# Minibinder design against a Corynebacterium META domain-containing protein

Target sequence: MSIRALTAGALVVSALLLQGCSSAVSPVDTWGDDGPGRPQLTLSGDGRVSGTDGCNRLMGSWEEIDGTIELSEFASTLMACEGVDTWLSGARSLEIDGDTMHVFDGGGQELGTLGRS

Starting binder: SKEFRELVKFIRSISLNFPEAIPGPGMSEEDRIKLYKLLKEDPELVKELKEKKLSDDEMFDKLVENSPAVRKFFVELRNQ

The two are predicted to dock like this:
């Protein structure tokens, strides 16, 4: 009777499938600090991204492709703020490492980082 | 010009809660008139803006979310 071999195989497969969801680094969150002059992004589960570069409001969309988050070009207000480094406005892609978001321009150069709020 | 006077009237009608829609030093007069024309072409959006007491950030988000023409305007503006 070969019934014993079928039961052992089913248990191993089930355990492996259930553990595949342990990679819970979600991009859906608010990243960066509150406050005037501080950069911040909020990624929404519906594919929207919004925030500020410390000076101007930013709006766009995001999509995760092969572990990298790709951003649309931002729609933004066009104010000038002396003394504010508006580096976040140049963002085109993101990579998340735990509670740190690494932000890159369209040429792949890192612009800065944002902490998970 | 006639377009400028219409801009002033429109801004007066909505600007109680939308001061950042008035362009800063980086927008030309031509750009400001273009934005005004886009908003005037969407009377339901204008009505919604007048009825809601939105912050400046909420106003911008609302416009960009609900008007592809306004979204495109602000994308293209920053790329000039």
């Amino acid at each position: 009777m070969s019934i014993r071999a079928l039961t052992a195989g089913a248990l191993v497969v089930s355990a492996l499938l259930l553990q595949g969801c342990s990679s819970a680094v979600s991009p859906v969150d608010t990243w960066g600090d509150d406050g005037p002059g501080r950069p911040q992004l909020t990624l929404s589960g519906d594919g929207r991204v919004s925030g500020t570069d410390g000076c101007n409001r930013l709006m766009g969309s995001w999509e995760e492709i092969d572990g990298t988050i790709e951003l649309s070009e931002f729609a933004s207000t066009l104010m000038a703020c002396e003394g504010v480094d508006t580096w976040l406005s140049g963002a085109r892609s993101l990579e998340i490492d735990g509670d740190t978001m690494h932000v890159f321009d369209g040429g792949g150069q890192e612009l800065g980082t944002l902490g998970r709020s | 010009s006639k377009e400028f006077r219409e801009l002033v009237k429109f801004i007066r009608s909505i600007s109680l809660n939308f001061p950042e829609a008035i362009p800063g030093p980086g927008m030309s007069e031509e750009d400001r008139i273009k934005l005004y024309k886009l908003l005037k072409e969407d009377p339901e959006l204008v009505k919604e803006l007048k009825e809601k007491k939105l912050s400046d950030d909420e106003m911008f988000d609302k416009l960009v979310e609900n008007s592809p023409a306004v979204r495109k305007f602000f994308v293209e503006l920053r790329n000039q």

All structures and binding outcomes here were computed by a predictive model, and none was measured in an assay.

## 1. G26E and V75Y

The model suggested that G26E with V75Y left affinity far lower than before. Binder Val75, in helix 6, had rested against target Ala75, while loop residue Gly26 had grazed target Leu78. The mutant had no reliable docked position. Tyrosine may have been too bulky there, but neither swap was tested alone.

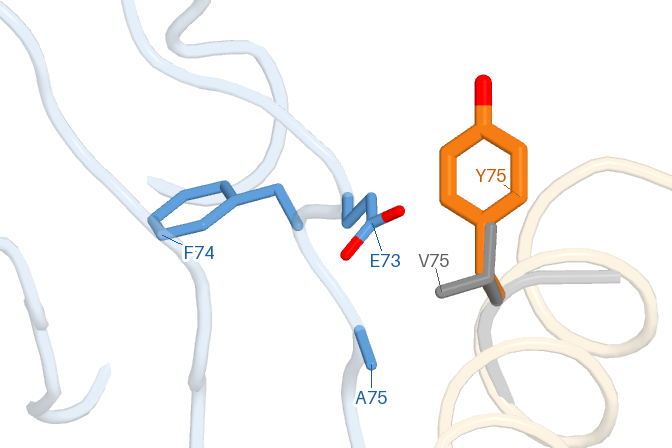
V75Y beside target Glu73, Phe74 and Ala75, with the old side chain gray, the new one orange and target residues blue. Here and below, any dashes link polar atoms that lie close in one sampled model; the text follows the consensus of the predictions, so the two can differ.

## 2. E20D and F74P

The predicted annotation for E20D with F74P was strongly affinity-reducing. Binder Glu20, in helix 2, had lain against target Met79, and binder Phe74 against target Ala75. The model could not place this mutant with confidence. Proline removes both an aromatic surface and a backbone hydrogen-bond donor, so it plausibly disrupted helix 6.

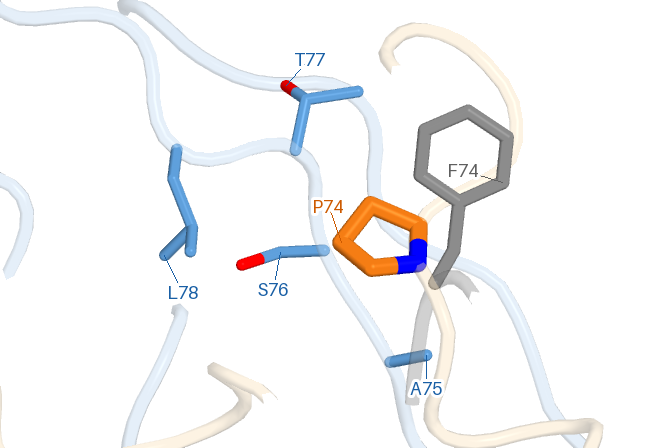
F74P beside target Ala75, Ser76, Thr77 and Leu78.

## 3. P25D, D57R and E65M

By the model's reckoning, the P25D, D57R and E65M mutant was a far weaker binder than the parent sequence. In helix 5, Asp57 and Glu65 had formed salt bridges with target Arg57 and Arg48, respectively, while loop residue Pro25 had no lasting contact. No dependable complex emerged, probably because one acid was removed and the other became a positive charge facing an arginine.

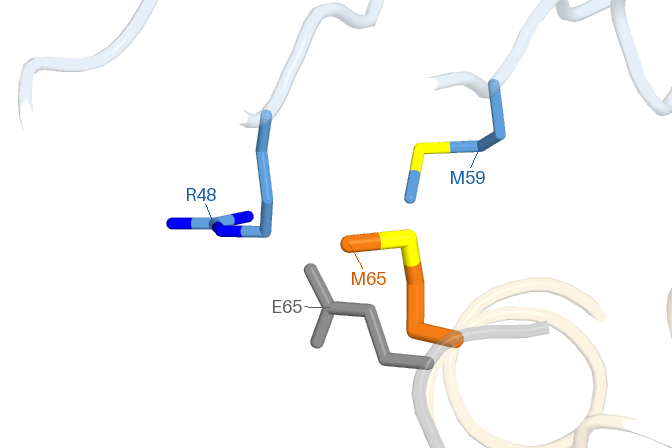
E65M laid onto the earlier design's pose, near target Arg48 and Met59.

## 4. P25L, F60L and N79A

The model suggested that P25L, F60L and N79A lowered affinity. Binder Phe60, in helix 5, had spanned target Arg57, Met59, Ala75, Ser76 and Thr77, whereas leucine reached only Arg57 and Met59. Binder Ala79 lost asparagine's hydrogen bond to target Glu73, and position 25 stayed out of contact. The binder shifted, bringing its Glu3 and Phe4 onto target Met79 but pulling its Val64 off target Ala75. A broad ring seemed better suited to position 60.

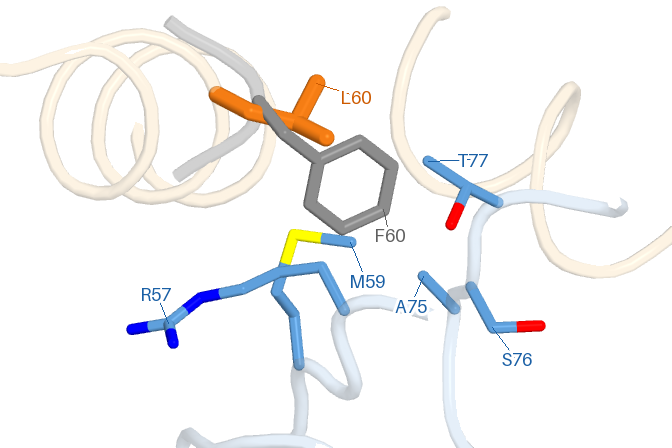
F60L among target Arg57, Met59, Ala75, Ser76 and Thr77.

## 5. E20I and R78N

E20I with R78N was annotated as affinity-enhancing in the prediction, and this mutant became the parent sequence. Binder Ile20 gave up the contact with target Met79. In helix 6, Arg78 had leaned on target Phe74 and hydrogen-bonded to the target's Ser89 backbone. Asn78 bonded to both residues' backbones, packed against target Ser76 and made a backbone hydrogen bond with target Arg92. Binder Asn79 also switched from target Glu73 to Arg92. A compact amide, able to donate and accept hydrogen bonds, probably suited this exposed backbone, although its contribution was not isolated.

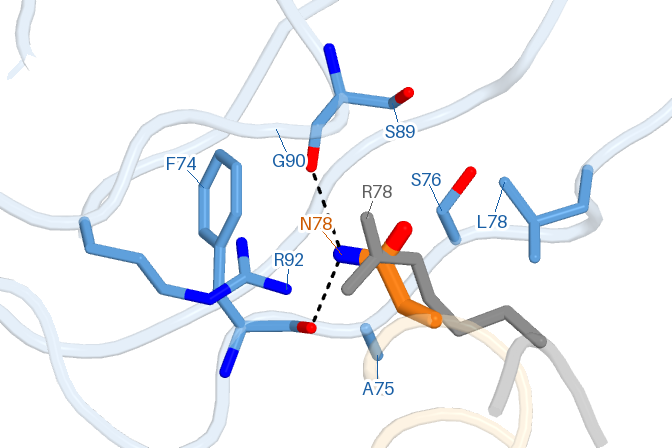
R78N with target Phe74, Ser76, Ser89 and Arg92.

## 6. E65Q and F74L

The E65Q and F74L mutant was predicted to bind more weakly than the parent sequence. Binder Gln65 still lay on target Met59 but, being neutral, lost the salt bridge to target Arg48. Binder Leu74 retained target Ala75 but not Thr77, which phenylalanine had reached, and binder Phe60 came off target Met59. Lost charge, reduced packing or both could have been responsible.

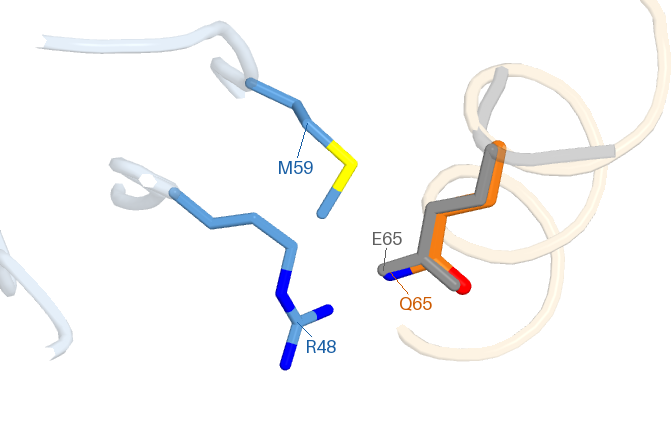
E65Q near target Arg48 and Met59.

## 7. P19K and G24I

The model suggested that P19K with G24I left affinity lower than before. Binder Pro19 and Gly24 had only brushed target Met79 and Ala80, respectively, and neither replacement held a contact. Farther away, binder Asn78 lost its bonds to target Ser89 and Arg92, and binder Val75 left target Glu73. Replacing proline and glycine may have altered the backbone around helix 2, with indirect effects on helix 6.

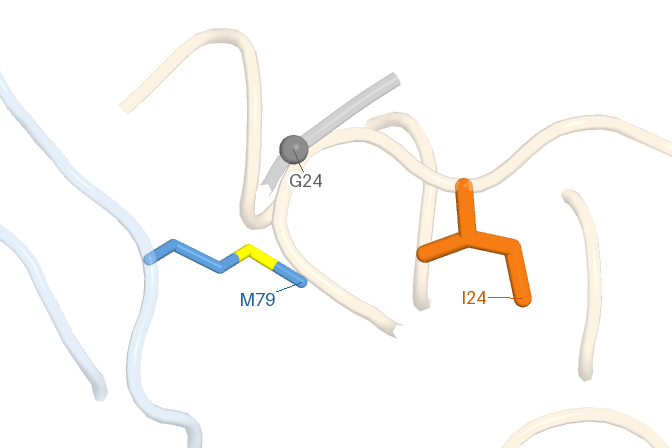
G24I near target Met79, with the old binder laid onto the new pose.

## 8. L16K, P23A and M59I

The predicted annotation for L16K, P23A and M59I was affinity-enhancing, and all three swaps entered the parent sequence. Binder positions 16, in a loop, and 59, in helix 5, made no persistent target contact before or after. Ala23, also in a loop, newly skimmed target Leu78. The contacts did little to explain the gain.

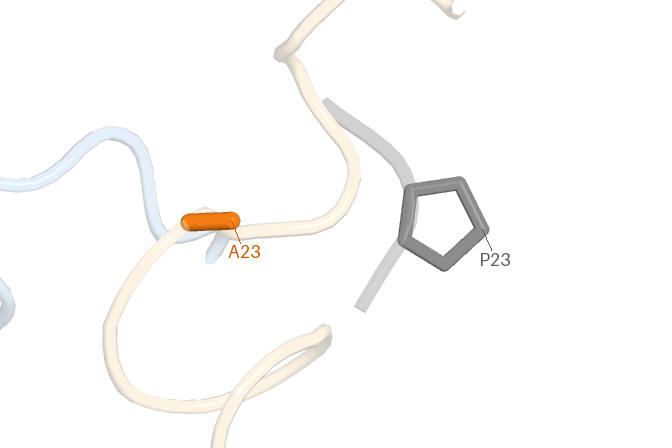
P23A with the old binder laid onto the new pose and no target residue close enough to draw.

## 9. D57G and N78W

By the model's reckoning, the D57G and N78W mutant bound far more weakly than the parent sequence, and its placement was unreliable. Binder Asp57 had packed against target Arg57, while Asn78 had bonded to target Phe74, Ser89 and Arg92. Glycine removed the acid and may have loosened helix 5, and tryptophan probably fitted poorly where a small amide had sat.

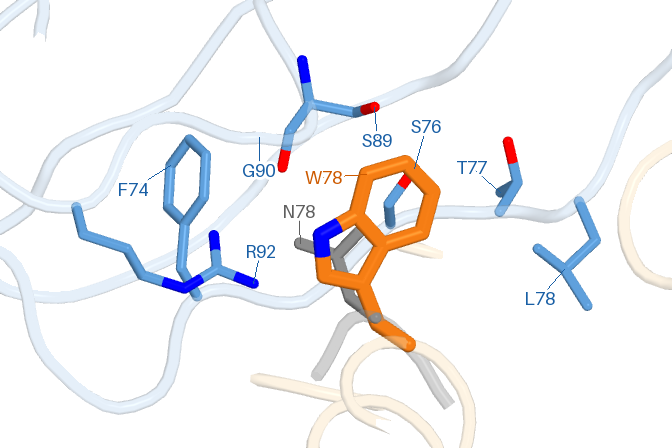
N78W laid onto the earlier design's pose, among target Phe74, Ser76, Ser89 and Arg92.

## 10. A23V and R71Q

The model suggested that A23V with R71Q cut affinity sharply. Binder Arg71, in helix 6, had lain against target Glu73, but glutamine merely grazed target Ala75. Binder Val23 lost the faint contact with target Leu78, and binder Asn78 traded its bonds to the target's Phe74 and Ser89 backbones for bonds to Ser76. A long, positive side chain likely served better beside Glu73.

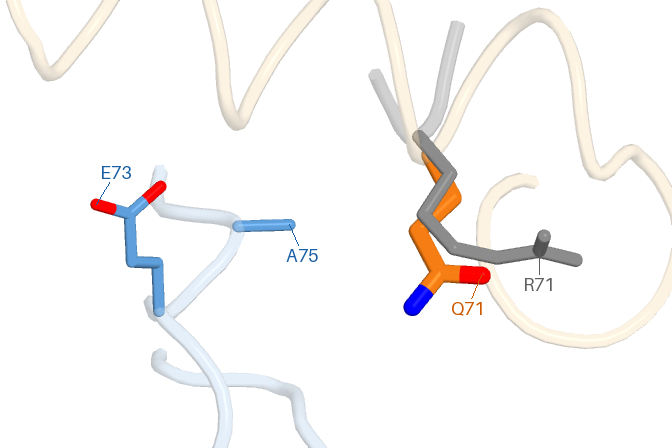
R71Q near target Glu73 and Ala75.

## 11. I22S, E65T and N79S

I22S, E65T and N79S together were annotated as affinity-reducing in the prediction. Binder Thr65 lost the salt bridge and only skimmed target Arg48 and Met59, presumably because it was short and uncharged. Binder Ser22 lost isoleucine's light contact with target Thr77 and Leu78, Ser79 did not keep the hydrogen bond to target Arg92, and binder Arg71 left target Glu73. The cost could not be assigned to one swap.

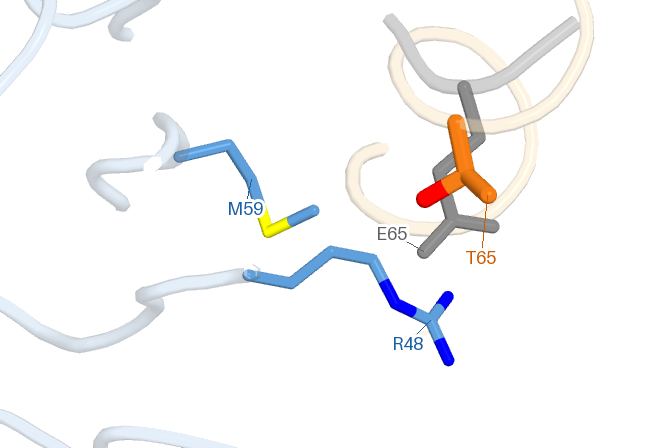
E65T near target Arg48 and Met59.

## 12. I20L and E65H

By the model's reckoning, the I20L and E65H mutant was a much weaker binder than the parent sequence. Binder Leu20 brushed target Met79 just as isoleucine had. His65 packed against target Arg48, but without glutamate's salt bridge or its contact with target Met59. Binder Asp61 also lost its salt bridge to target Arg57. Contact with Arg48 apparently could not substitute for charge pairing.

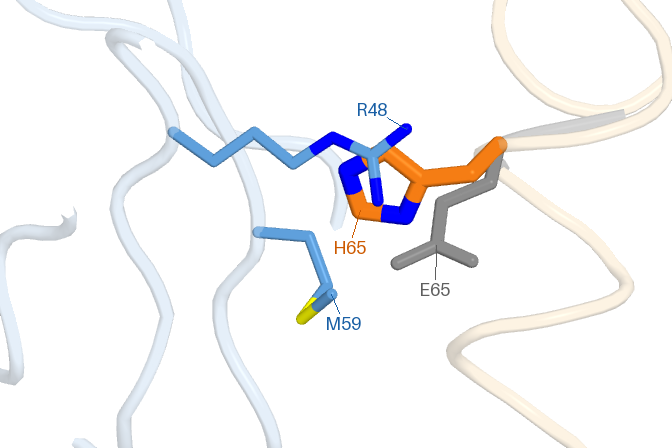
E65H near target Arg48 and Met59.

## 13. K53G and S67N

The model suggested that K53G with S67N raised affinity, and this mutant became the parent sequence. Neither binder loop position held a target contact before or after. However, binder Asp57 regained its salt bridge to target Arg57 and binder Arg71 settled onto target Met59 and Gly60, while binder Phe60 released target Ala75 and Ser76. The swaps flanked helix 5 and may have adjusted how it and helix 6 sat.

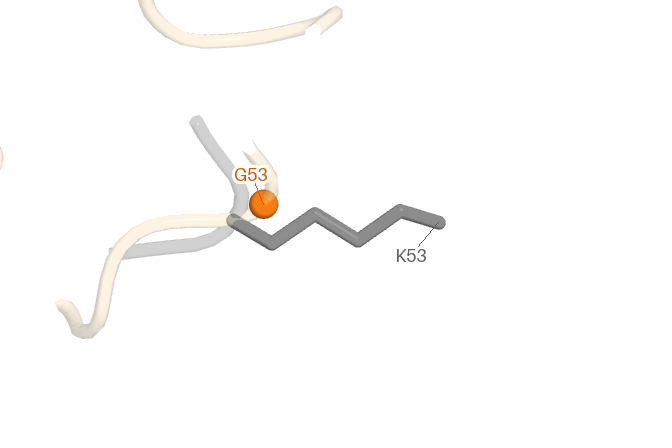
K53G with the old binder laid onto the new pose and no target residue close enough to draw.

## 14. G24F, R71L and L77Y

The predicted annotation for G24F, R71L and L77Y was strongly affinity-reducing. Binder Arg71 had hydrogen-bonded to target Ser61 and formed a salt bridge with target Glu73. Leucine packed against target Arg48 and Met59 but could supply neither polar interaction. Binder Tyr77 lost the packing on target Leu78, Phe24 made no lasting contact, and the binder shifted. Hydrophobic contact alone seemed insufficient at position 71, though the other swaps may have contributed.

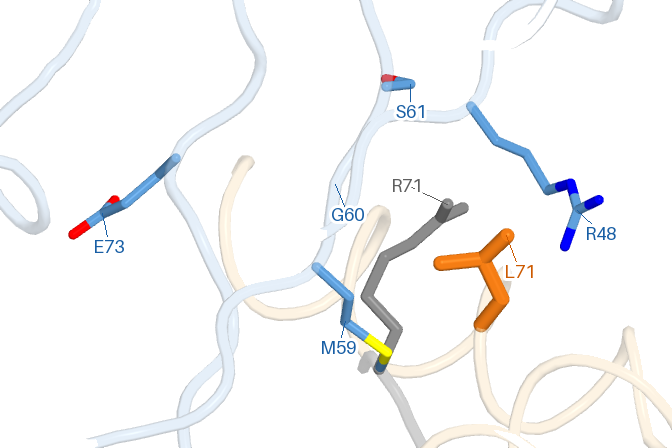
R71L among target Arg48, Met59, Gly60, Ser61 and Glu73.

## 15. S13A, P19K and G26K

The S13A, P19K and G26K mutant was predicted to bind far more weakly than the parent sequence. Binder positions 13 and 19 stayed clear of the target, while Lys26 gained packing on target Leu78. Binder Glu65 lost its salt bridge to target Arg48, and binder Arg71 came close to that same positive residue. The unfavorable charge arrangement probably outweighed the new contact.

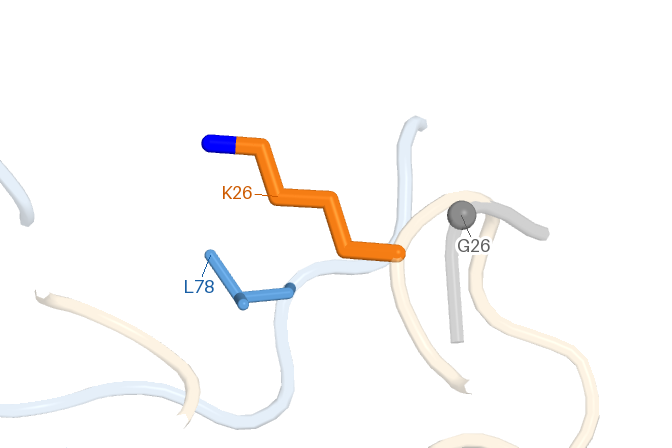
G26K near target Leu78, with the old binder laid onto the new pose.

## 16. I22G and G24I

The model suggested that I22G with G24I left affinity far lower than before. Binder Gly22 lost isoleucine's light contacts with target Thr77, Leu78 and Met79, while Ile24 packed against target Leu78. These small changes did not explain so large a drop, which may instead have reflected a disturbed helix 2 and adjoining loop.

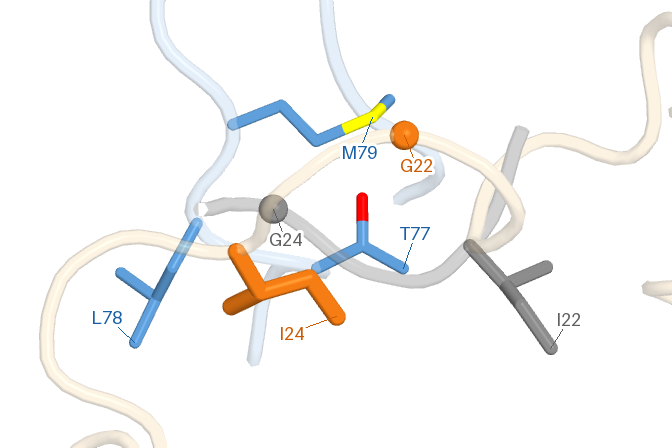
I22G and G24I near target Thr77, Leu78 and Met79.

## What the predictions favored

The best design was mutant 13, carrying L16K, E20I, P23A, K53G, M59I, S67N and R78N. It had a confidently modelled interface and was predicted to bind far better than the starting binder.

Final sequence: SKEFRELVKFIRSISKNFPIAIAGPGMSEEDRIKLYKLLKEDPELVKELKEKGLSDDEIFDKLVENNPAVRKFFVELNNQ

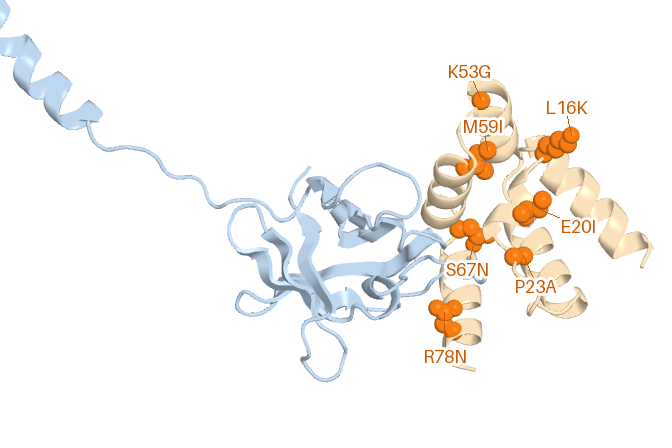
The whole final complex, with the target pale blue, the binder pale orange and side chains that differ from the start as orange spheres.

Binder helices 5 and 6 carried the interface. The predictions favored acids at binder positions 57 and 61 for target Arg57, glutamate at 65 for target Arg48, and arginine at 71 for target Ser61 and Glu73. Alongside these, they favored hydrophobic packing: binder Phe60 and Phe74 on target Met59 and Thr77, Val64 on target Met59, Val75 on target Ala75, and Leu77 on target Leu78. A small amide suited binder position 78, where it finally bonded to the target's Ser76 backbone.

The predictions disfavored removing the charges at binder positions 57, 65 or 71, shrinking either phenylalanine, and placing large aromatics at 75, 77 or 78. Mutants replacing binder Pro19, Ile22, Gly24 or Gly26 also fared worse, even when they added a contact. Because every mutant combined swaps, these preferences remained inferences about the individual positions.